# Pairing with a strand edge on molybdopterin synthase

An arginine at the start of a β-strand is the landmark of this site. Beyond it the strand runs on with an edge open to a partner, and beside it helices offer small nonpolar side chains and more arginines. The target is the catalytic subunit of molybdopterin synthase from Alphaproteobacteria, an enzyme of molybdenum cofactor biosynthesis. The binder is a 66-residue minibinder.

Target sequence: MLELRERAVGHGALVSFEGIVRPVTKQGEALDRLVLDHHPRMTASSLDRIARDGAARFDVRALSVVHRAGAMVPGEIIVLVAVASDHRRDAFRCADYLMDRLKTEAVFWKREQGPFGERWIEPTQRDTEDRERWNEENAGY

Starting binder sequence: DNVLTVVAPDPDDDEEPVVPGDLRPSADSASTLRVTIERRDGRLTATLEVELNGRRYRGRVRLRRR

Folding the sequences together gives this model.
Amino acid sequence: MLELRERAVGHGALVSFEGIVRPVTKQGEALDRLVLDHHPRMTASSLDRIARDGAARFDVRALSVVHRAGAMVPGEIIVLVAVASDHRRDAFRCADYLMDRLKTEAVFWKREQGPFGERWIEPTQRDTEDRERWNEENAGY
Amino acid sequence: DNVLTVVAPDPDDDEEPVVPGDLRPSADSASTLRVTIERRDGRLTATLEVELNGRRYRGRVRLRRR
């Protein structure tokens, strides 16, 4: 974060987002751990592709995507997205775009662990709809 | 399939490149993946850093389509 902020001094806008492990599941249950399994090569290539696409699509000067994998407890940061641009609108839109892509396209297998046992998590219909809003009328762009 | 190819890091940095070929996750380790992109003079420069099992790898990622 600080490093990207230093790069942003000459650019006018910096937008950042942090996804943080919540202490409660969507079902209202206590969460002990969020576990993200991955194949590092596939995950790295998906993050790289998402980041490059964001930088090509929006007028931004720099961006950073940092994603953790493995077991995490409530309060830990899962993902950080930061975008520097001369234009606040491009910074906001790019950060939003990156997160929508990450939620559905980053190659992770997610599970929640808690007193309830263990549950695999899939992207929601809302996540999918949020991703698809970046397509022109969903015609394959 | 995409093929991840690791490029040697900055000449002033002797750190190992990003692990070639397939990486295998450890059940007990956390991993951190960082992609940083910077636009300079209309060109995009990308840096990938991966930390696995406490070891840090850095380099460029090139994807080859099959």

The structures and outcomes here are all computed, by predicting each complex and judging its interface; none is measured.

The landmark is the target's Arg61. In the starting model, binder strand 1 pairs its backbone with the target strand from Arg61 to Ala69. Binder residues Leu33, Val35 and Ile37 point toward the target's helices, while Arg39 reaches the backbone of Ala55 and Val60. Each trial below changes the parent sequence, meaning the best design so far.

## Trial 1: Leu33→Ile

Problem: Binder Leu33, in strand 1, rests against the target's Thr43, Ala44 and Leu47 and pairs through its backbone with His67. Is binding better after Leu33→Ile, or not?

Solution: Better, yes, by prediction. Ile33 keeps all of those contacts, so they don't explain the gain. One plausible reason is that isoleucine, branched close to the backbone, favors β-strands. Ile33 joins the parent sequence.

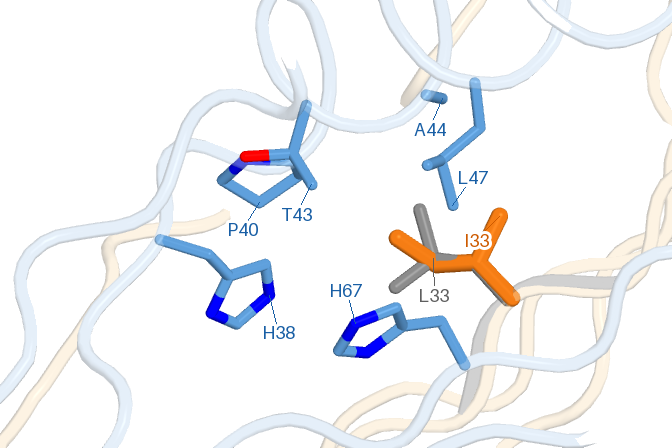
Leu33→Ile, with the old side chain gray, the new one orange and target residues His38, Pro40, Thr43, Ala44, Leu47 and His67 blue. Dashes in these pictures mark polar contacts in a single prediction; the description keeps to bonds found in a majority of the models.

## Trial 2: Ile37→Arg and Leu44→Ile

Problem: Binder Ile37, in strand 1, fills a nonpolar patch formed by the target's Ala51, Ala55 and Leu63, beside Arg52, and pairs with Leu63. Leu44, in strand 2, touches Ala55. I'd be thankful to know whether the double variant is predicted to lose or gain affinity relative to the parent sequence.

Solution: It is predicted to lose affinity. The model gives no reliable placement for either new side chain. A likely reason is that Arg37 brings positive charge into a nonpolar patch next to Arg52, though the pair was tested together. The parent sequence stands.

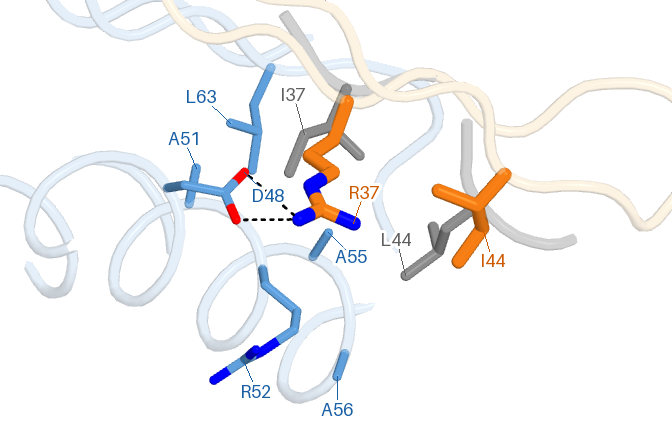
Ile37→Arg and Leu44→Ile, with target residues Asp48, Arg52, Ala51, Ala55, Ala56 and Leu63.

## Trial 3: Ala27→Gly and Val35→Pro

Problem: Binder Ala27, in a loop, has only glancing contact with the target's Asp37, Ala71 and Arg111. Val35, mid-strand, sits against Leu47, Asp48 and Ala51 and pairs with Val65. Would one anticipate this variant to bind the target less well than the parent sequence?

Solution: Yes, much weaker binding is predicted. Neither new residue is placed reliably. Proline is a poor fit for regular strand pairing, which probably matters here, but the trial doesn't separate the two substitutions. Neither is kept.

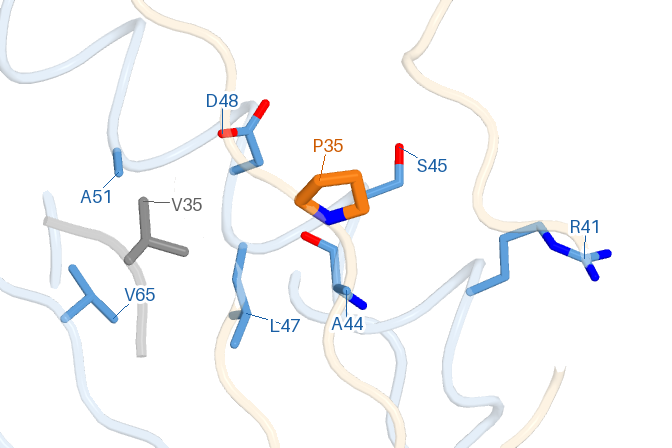
Val35→Pro, laid onto the earlier design's pose, with target residues Arg41, Ala44, Ser45, Leu47, Asp48, Ala51 and Val65.

## Trial 4: Leu44→Asp and Val61→Ala

Problem: Binder Leu44, in strand 2, leans on the target's Ala55. Val61, in strand 3, has no steady contact with the target. Does this variant bind more tightly than the parent sequence?

Solution: Yes, tighter binding is predicted. Asp44 only grazes Ala55, and Ala61 still touches nothing on the target. The contacts don't explain the gain, and the credit can't be divided. Both substitutions carry forward.

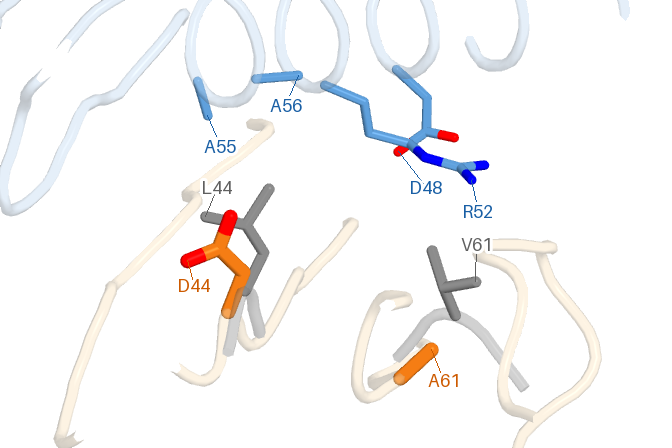
Leu44→Asp and Val61→Ala, with target residues Asp48, Arg52, Ala55 and Ala56.

## Trial 5: Glu16→Asn and Ala27→Pro

Problem: Both binder residues lie in loops. Glu16 has no steady target contact, and Ala27 lightly meets the target's Asp37 and Arg111. Is binding better after these substitutions, or not?

Solution: Better, yes, according to the prediction. Neither new residue holds the target directly, but binder Pro17 now rests on Arg41, and binder Arg24 hydrogen-bonds to His39. Proline may stiffen the loop, although the pair shares any credit. Both enter the parent sequence.

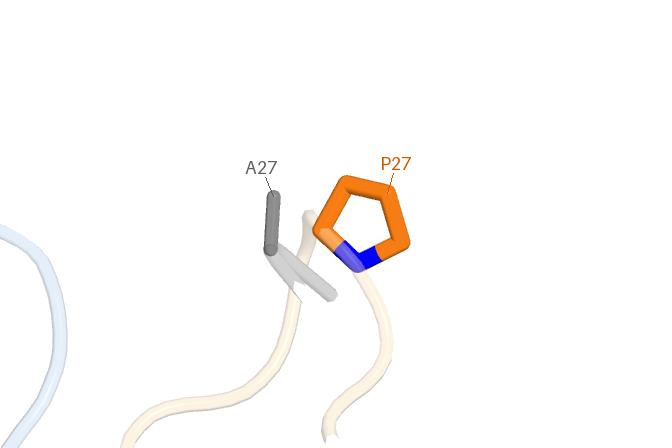
Ala27→Pro, with the old binder laid onto the new pose and no target residue close enough to be drawn.

## Trial 6: Ile33→Phe

Problem: Binder Ile33 still sits over the target's Thr43, Ala44 and Leu47 while pairing with His67. I'd be glad to learn whether the Phe33 variant is predicted to lose or gain affinity relative to the parent sequence.

Solution: It is predicted to lose affinity. Phe33 keeps the old contacts and adds His38 and Pro40. Elsewhere, Leu23 gains Pro40 and Asp14 gains a backbone hydrogen bond to Arg52, but Pro17 leaves Arg41 and Arg24 loses His39. The larger ring may shift the neighboring loop. Ile33 stays.

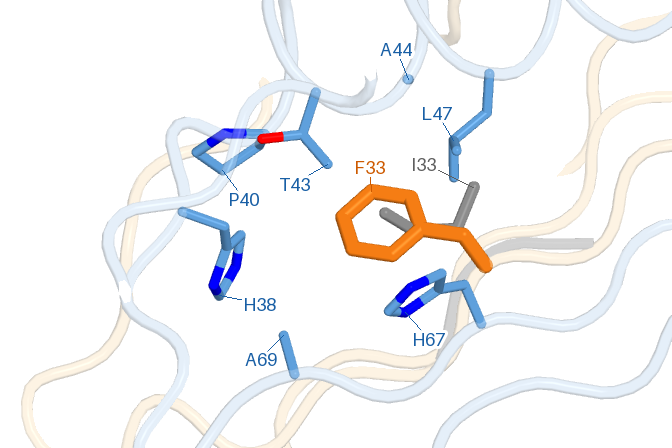
Ile33→Phe, with target residues His38, Pro40, Thr43, Ala44, Leu47, His67 and Ala69.

## Trial 7: Glu15→Leu and Asn16→Glu

Problem: These neighboring binder loop residues have no steady contact with the target. The second substitution restores the starting residue at position 16. Would one anticipate weaker binding than the parent sequence gives?

Solution: No; better binding is predicted. Leu15 lightly meets the target's Asp48 and Arg52. Glu16 lies against Arg41 and bonds to it through its backbone, as Val19 now does too. Asp13 gains a backbone hydrogen bond to Arg52, and Leu23 meets Pro40, while Pro17 leaves Arg41. Glutamate's charge plausibly suits Arg41, but the two substitutions came together. Both are kept.

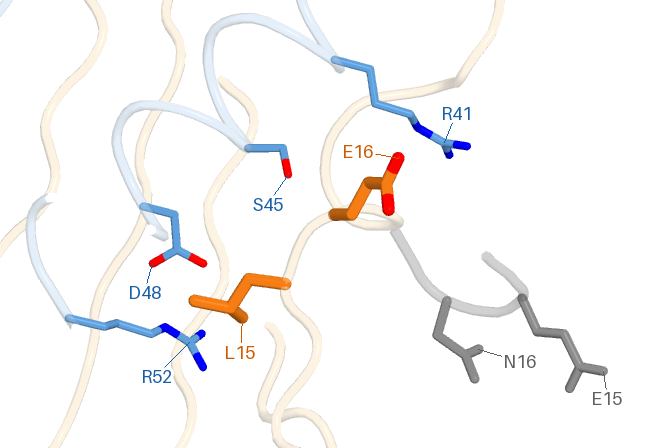
Asn16→Glu and Glu15→Leu, with the old binder laid onto the new pose and target residues Arg41, Ser45, Asp48 and Arg52.

## Trial 8: Pro25→Glu and Ala30→Asn

Problem: Binder Pro25, in a loop, rests on the target's His38 and Pro40. Ala30, just before strand 1, brushes Ala69. Does this variant bind more tightly than the parent sequence?

Solution: No; weaker binding is predicted. Asn30 hydrogen-bonds to the backbone of Ala71, and Ser31 gains a hydrogen bond to His38. Yet Glu25 touches nothing, and Asp13 and Glu16 lose their contacts with Arg52 and Arg41. Losing Pro25's nonpolar contact may outweigh the gains. The parent sequence is unchanged.

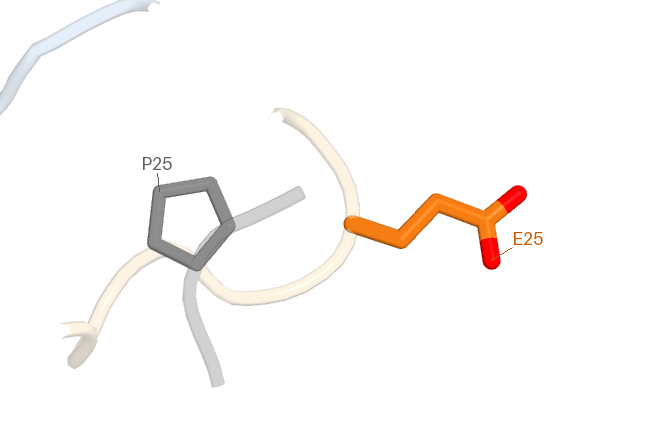
Pro25→Glu, with the old binder laid onto the new pose and no target residue close enough to be drawn.

## Trial 9: Ile33→Leu and Arg39→Glu

Problem: Binder Ile33 covers the target's Ala44 and Leu47 and pairs with His67. Arg39, at the far end of strand 1, lies along Arg61, pairs with its backbone, and hydrogen-bonds through its side chain to the backbone of Ala55 and Val60. Is binding better after this double substitution, or not?

Solution: Not. It is predicted to be far worse. Leu33 holds its place and regains Thr43. Glu39 forms a salt bridge with Arg61 but loses the bonds to Ala55 and Val60, a likely cost that the new charge pair doesn't repay. The joint test leaves each share uncertain. Neither is kept.

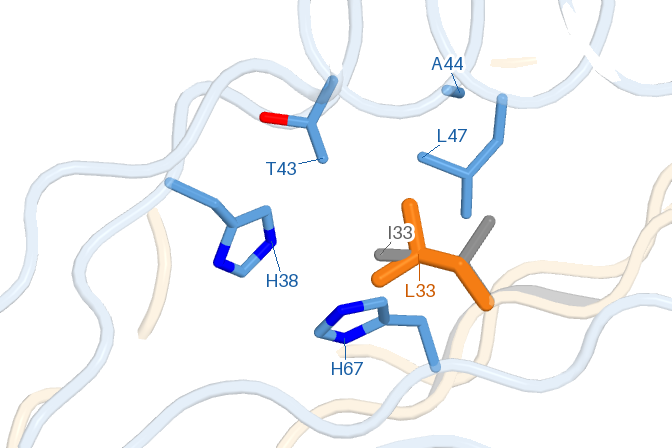
Ile33→Leu, with target residues His38, Thr43, Ala44, Leu47 and His67.

## Trial 10: Thr36→Ser and Leu48→Pro

Problem: Binder Thr36, in strand 1, lightly meets the target's Leu63 and Ser64. Leu48, in strand 2, rests on Ala44. It would help to know whether this variant is predicted to lose or gain affinity relative to the parent sequence.

Solution: It is predicted to lose a great deal of affinity. Neither new residue has a dependable position. Proline in strand 2 probably disturbs the sheet, though Ser36 isn't cleared of blame. Both are dropped.

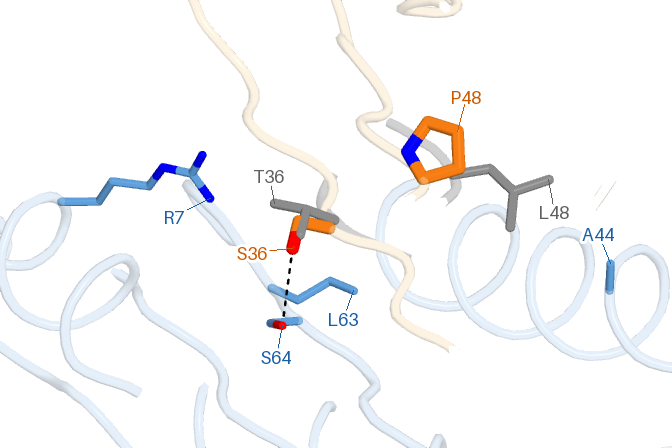
Thr36→Ser and Leu48→Pro, with target residues Arg7, Ala44, Leu63 and Ser64.

## Trial 11: Leu63→Pro and Arg66→Leu

Problem: Near the binder's C-terminus, Leu63 lies against the target's Arg52, and Arg66 grazes Ala56. Would one anticipate this variant to bind less well than the parent sequence?

Solution: Yes, far weaker binding is predicted. Both contacts vanish. Leu15 gains Asp48, but Glu16, Leu23 and Arg24 let go of Arg41, Pro40 and His39. Proline's smaller side chain may not reach Arg52 as leucine does; the pair can't be separated. The parent sequence stays.

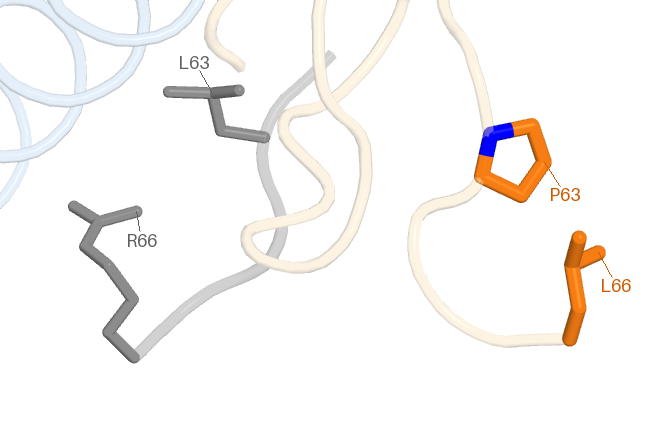
Leu63→Pro and Arg66→Leu, with the old binder laid onto the new pose and no target residue close enough to be drawn.

## Trial 12: Glu16→Asn and Arg39→Tyr

Problem: Binder Glu16 sits against the target's Arg41 and bonds to it through its backbone. Arg39 spans Arg61 and the backbone of Ala55 and Val60. Does this variant bind more tightly than the parent sequence?

Solution: No; much weaker binding is predicted, with no trustworthy position for either new residue. Tyrosine has fewer hydrogen-bonding groups than arginine, so it may not replace Arg39's bonds. Asn16 could also contribute. Neither carries forward.

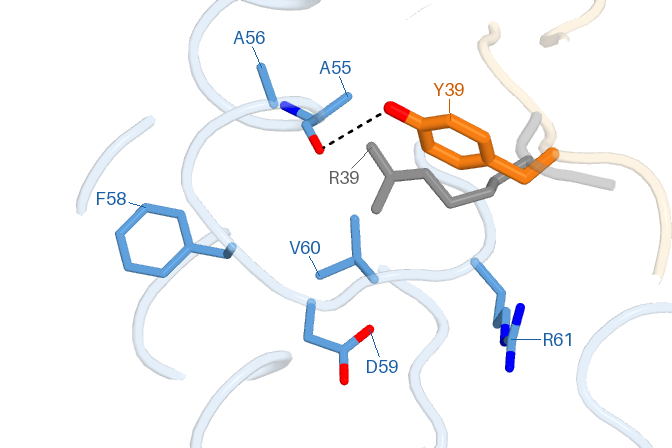
Arg39→Tyr, with target residues Ala55, Ala56, Phe58, Asp59, Val60 and Arg61.

## Trial 13: Leu23→Met

Problem: Binder Leu23, in the loop before strand 1, presses on the target's Pro40. Is binding better after Leu23→Met, or not?

Solution: Not. It is predicted to be far worse. Met23 moves to His39, resting on it and bonding to it through its backbone. Contact with Pro40 goes, as do the backbone bonds of Glu16 and Val19 to Arg41. Methionine's more flexible chain may hold this spot less firmly. Leu23 stays.

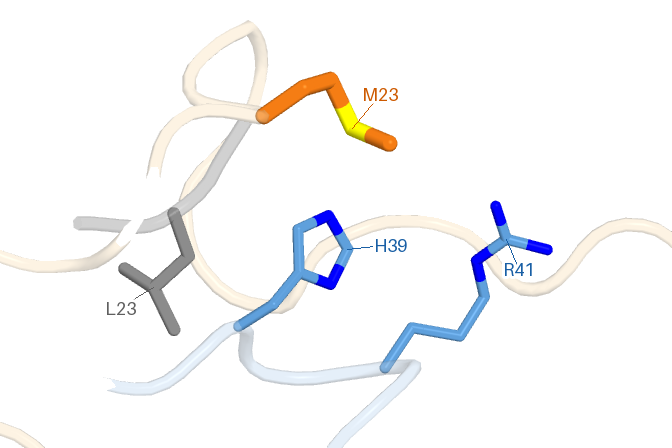
Leu23→Met, with the old binder laid onto the new pose and target residues His39 and Arg41.

## Trial 14: Val35→Met

Problem: Binder Val35, central in strand 1, fits against the target's Leu47, Asp48 and Ala51 and pairs with Val65. I'd welcome word on whether the Met35 variant is predicted to lose or gain affinity relative to the parent sequence.

Solution: It is predicted to lose much affinity. Pairing with Val65 survives, but the contact with Leu47 goes, and Glu16 and Val19 lose their hold on Arg41. The longer side chain probably fits this tight spot poorly. Val35 remains.

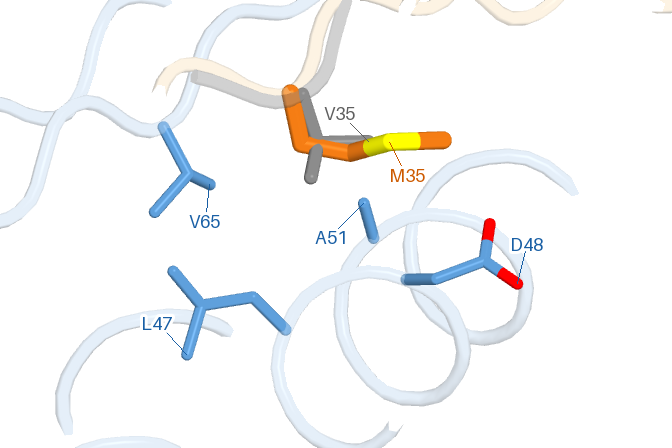
Val35→Met, with target residues Leu47, Asp48, Ala51 and Val65.

## Trial 15: Ala30→Met and Val50→Ser

Problem: Binder Ala30 grazes the target's Ala69, and Val50, in strand 2, grazes Ala44. Would one anticipate weaker binding than the parent sequence gives?

Solution: Yes, far weaker binding is predicted. Met30 covers Arg68 and Gly70, and Asp14 gains a salt bridge with Arg52. However, Ser50 touches nothing, and Glu16 and Val19 lose their backbone bonds to Arg41. The contacts don't show which substitution does the harm. Both are dropped.

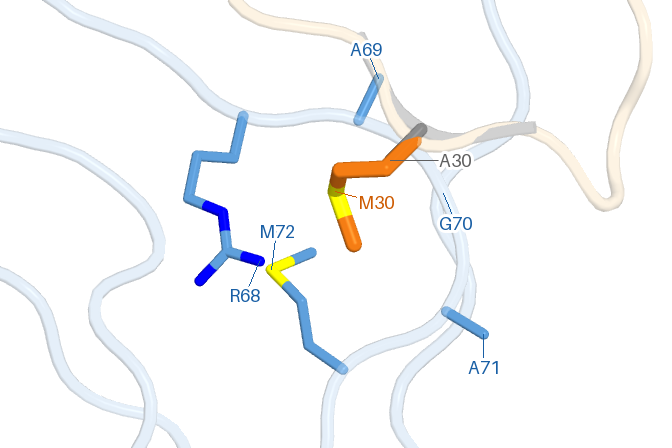
Ala30→Met, with target residues Arg68, Ala69, Gly70, Ala71 and Met72.

## Trial 16: Pro20→Tyr and Ile33→Tyr

Problem: Binder Pro20, in a loop, skims the target's Arg41. Ile33 covers Ala44 and Leu47 and pairs with His67. Does this variant bind more tightly than the parent sequence?

Solution: No; weaker binding is predicted. Tyr33 hydrogen-bonds to His38 and spreads over Pro40, Thr43, Ala44 and Leu47. Tyr20 touches nothing, and Asp13 and Glu16 lose Arg52 and Arg41. The bulk of Tyr33 may displace the loop, though Tyr20 could share the blame. The parent sequence holds.

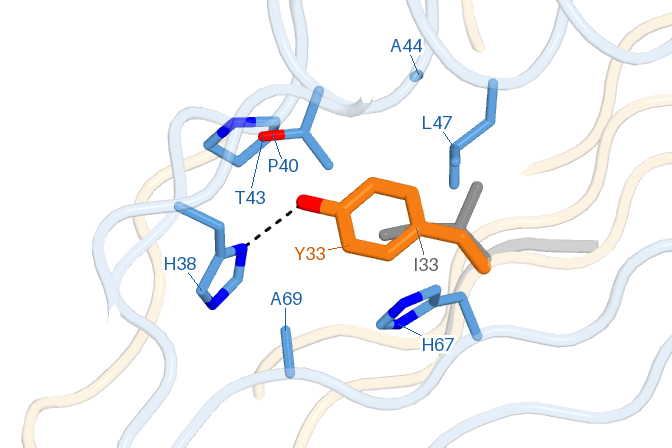
Ile33→Tyr, with target residues His38, Pro40, Thr43, Ala44, Leu47, His67 and Ala69.

## Trial 17: Val19→Phe

Problem: Binder Val19, in a loop, sits on the target's Pro40 and Arg41 and bonds to Arg41 through its backbone. Is binding better after Val19→Phe, or not?

Solution: Not. It is predicted to be worse. Phe19 still covers Pro40 and Arg41, but its backbone bond is gone. Glu16, Leu23 and Arg24 also lose contacts with Arg41, Pro40 and His39, while Asp14 gains a salt bridge with Arg49. The larger ring may push the loop out of place. Val19 is retained.

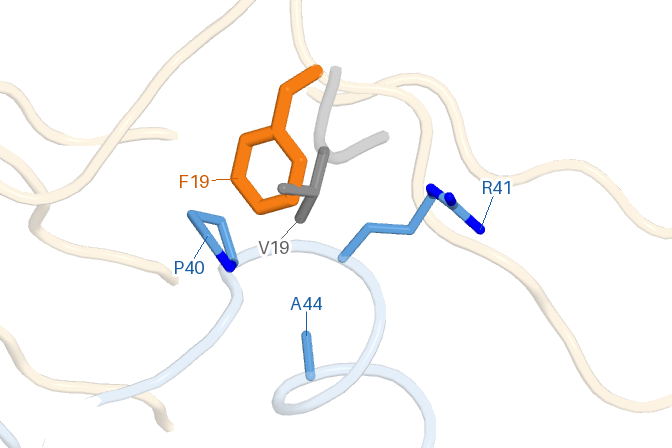
Val19→Phe, with target residues Pro40, Arg41 and Ala44.

## The overall best

The best design is the parent sequence established in trial 7. It differs from the start by Glu15→Leu, Ala27→Pro, Leu33→Ile, Leu44→Asp and Val61→Ala, and is predicted to bind far better.

Final binder sequence: DNVLTVVAPDPDDDLEPVVPGDLRPSPDSASTIRVTIERRDGRDTATLEVELNGRRYRGRARLRRR

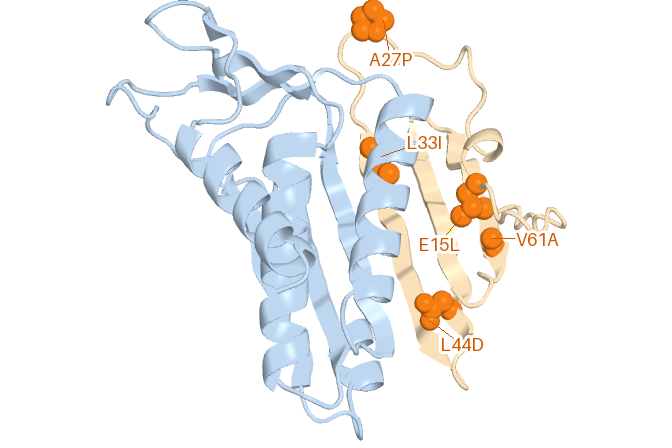
The whole final complex, with the target pale blue, the binder pale orange and the side chains that differ from the start shown as orange spheres.

## What this target wants from a binder

The predictions favor a β-strand that pairs with the target from Arg61 to Ala69 and turns compact, nonpolar side chains toward the helices. Position 33 favors isoleucine: leucine and phenylalanine each do worse in a direct comparison, and tyrosine does worse alongside another change. Position 35 favors valine over methionine. Ile37 suits the patch around Ala51, Ala55 and Leu63, and arginine there looks unpromising, though it was tested only in a pair.

At the strand's end, Arg39 appears valuable for its bonds to the backbone of Ala55 and Val60. Glutamate and tyrosine both accompany large losses, each with a second substitution present.

The loop before the strand needs a close fit around His39, Pro40 and Arg41. Leu23 and Val19 are favored over methionine and phenylalanine, and Pro25 probably helps. Glu16 makes good contacts with Arg41, but its own value is unproven, since asparagine there also appears in an improved pair.

Avoid prolines within the strands, and be wary of larger side chains that gain local contacts while the loop loses its hold on Arg41. Away from the core, Asp44, Ala61 and Pro27 are all compatible with improvement, though none has been tested alone.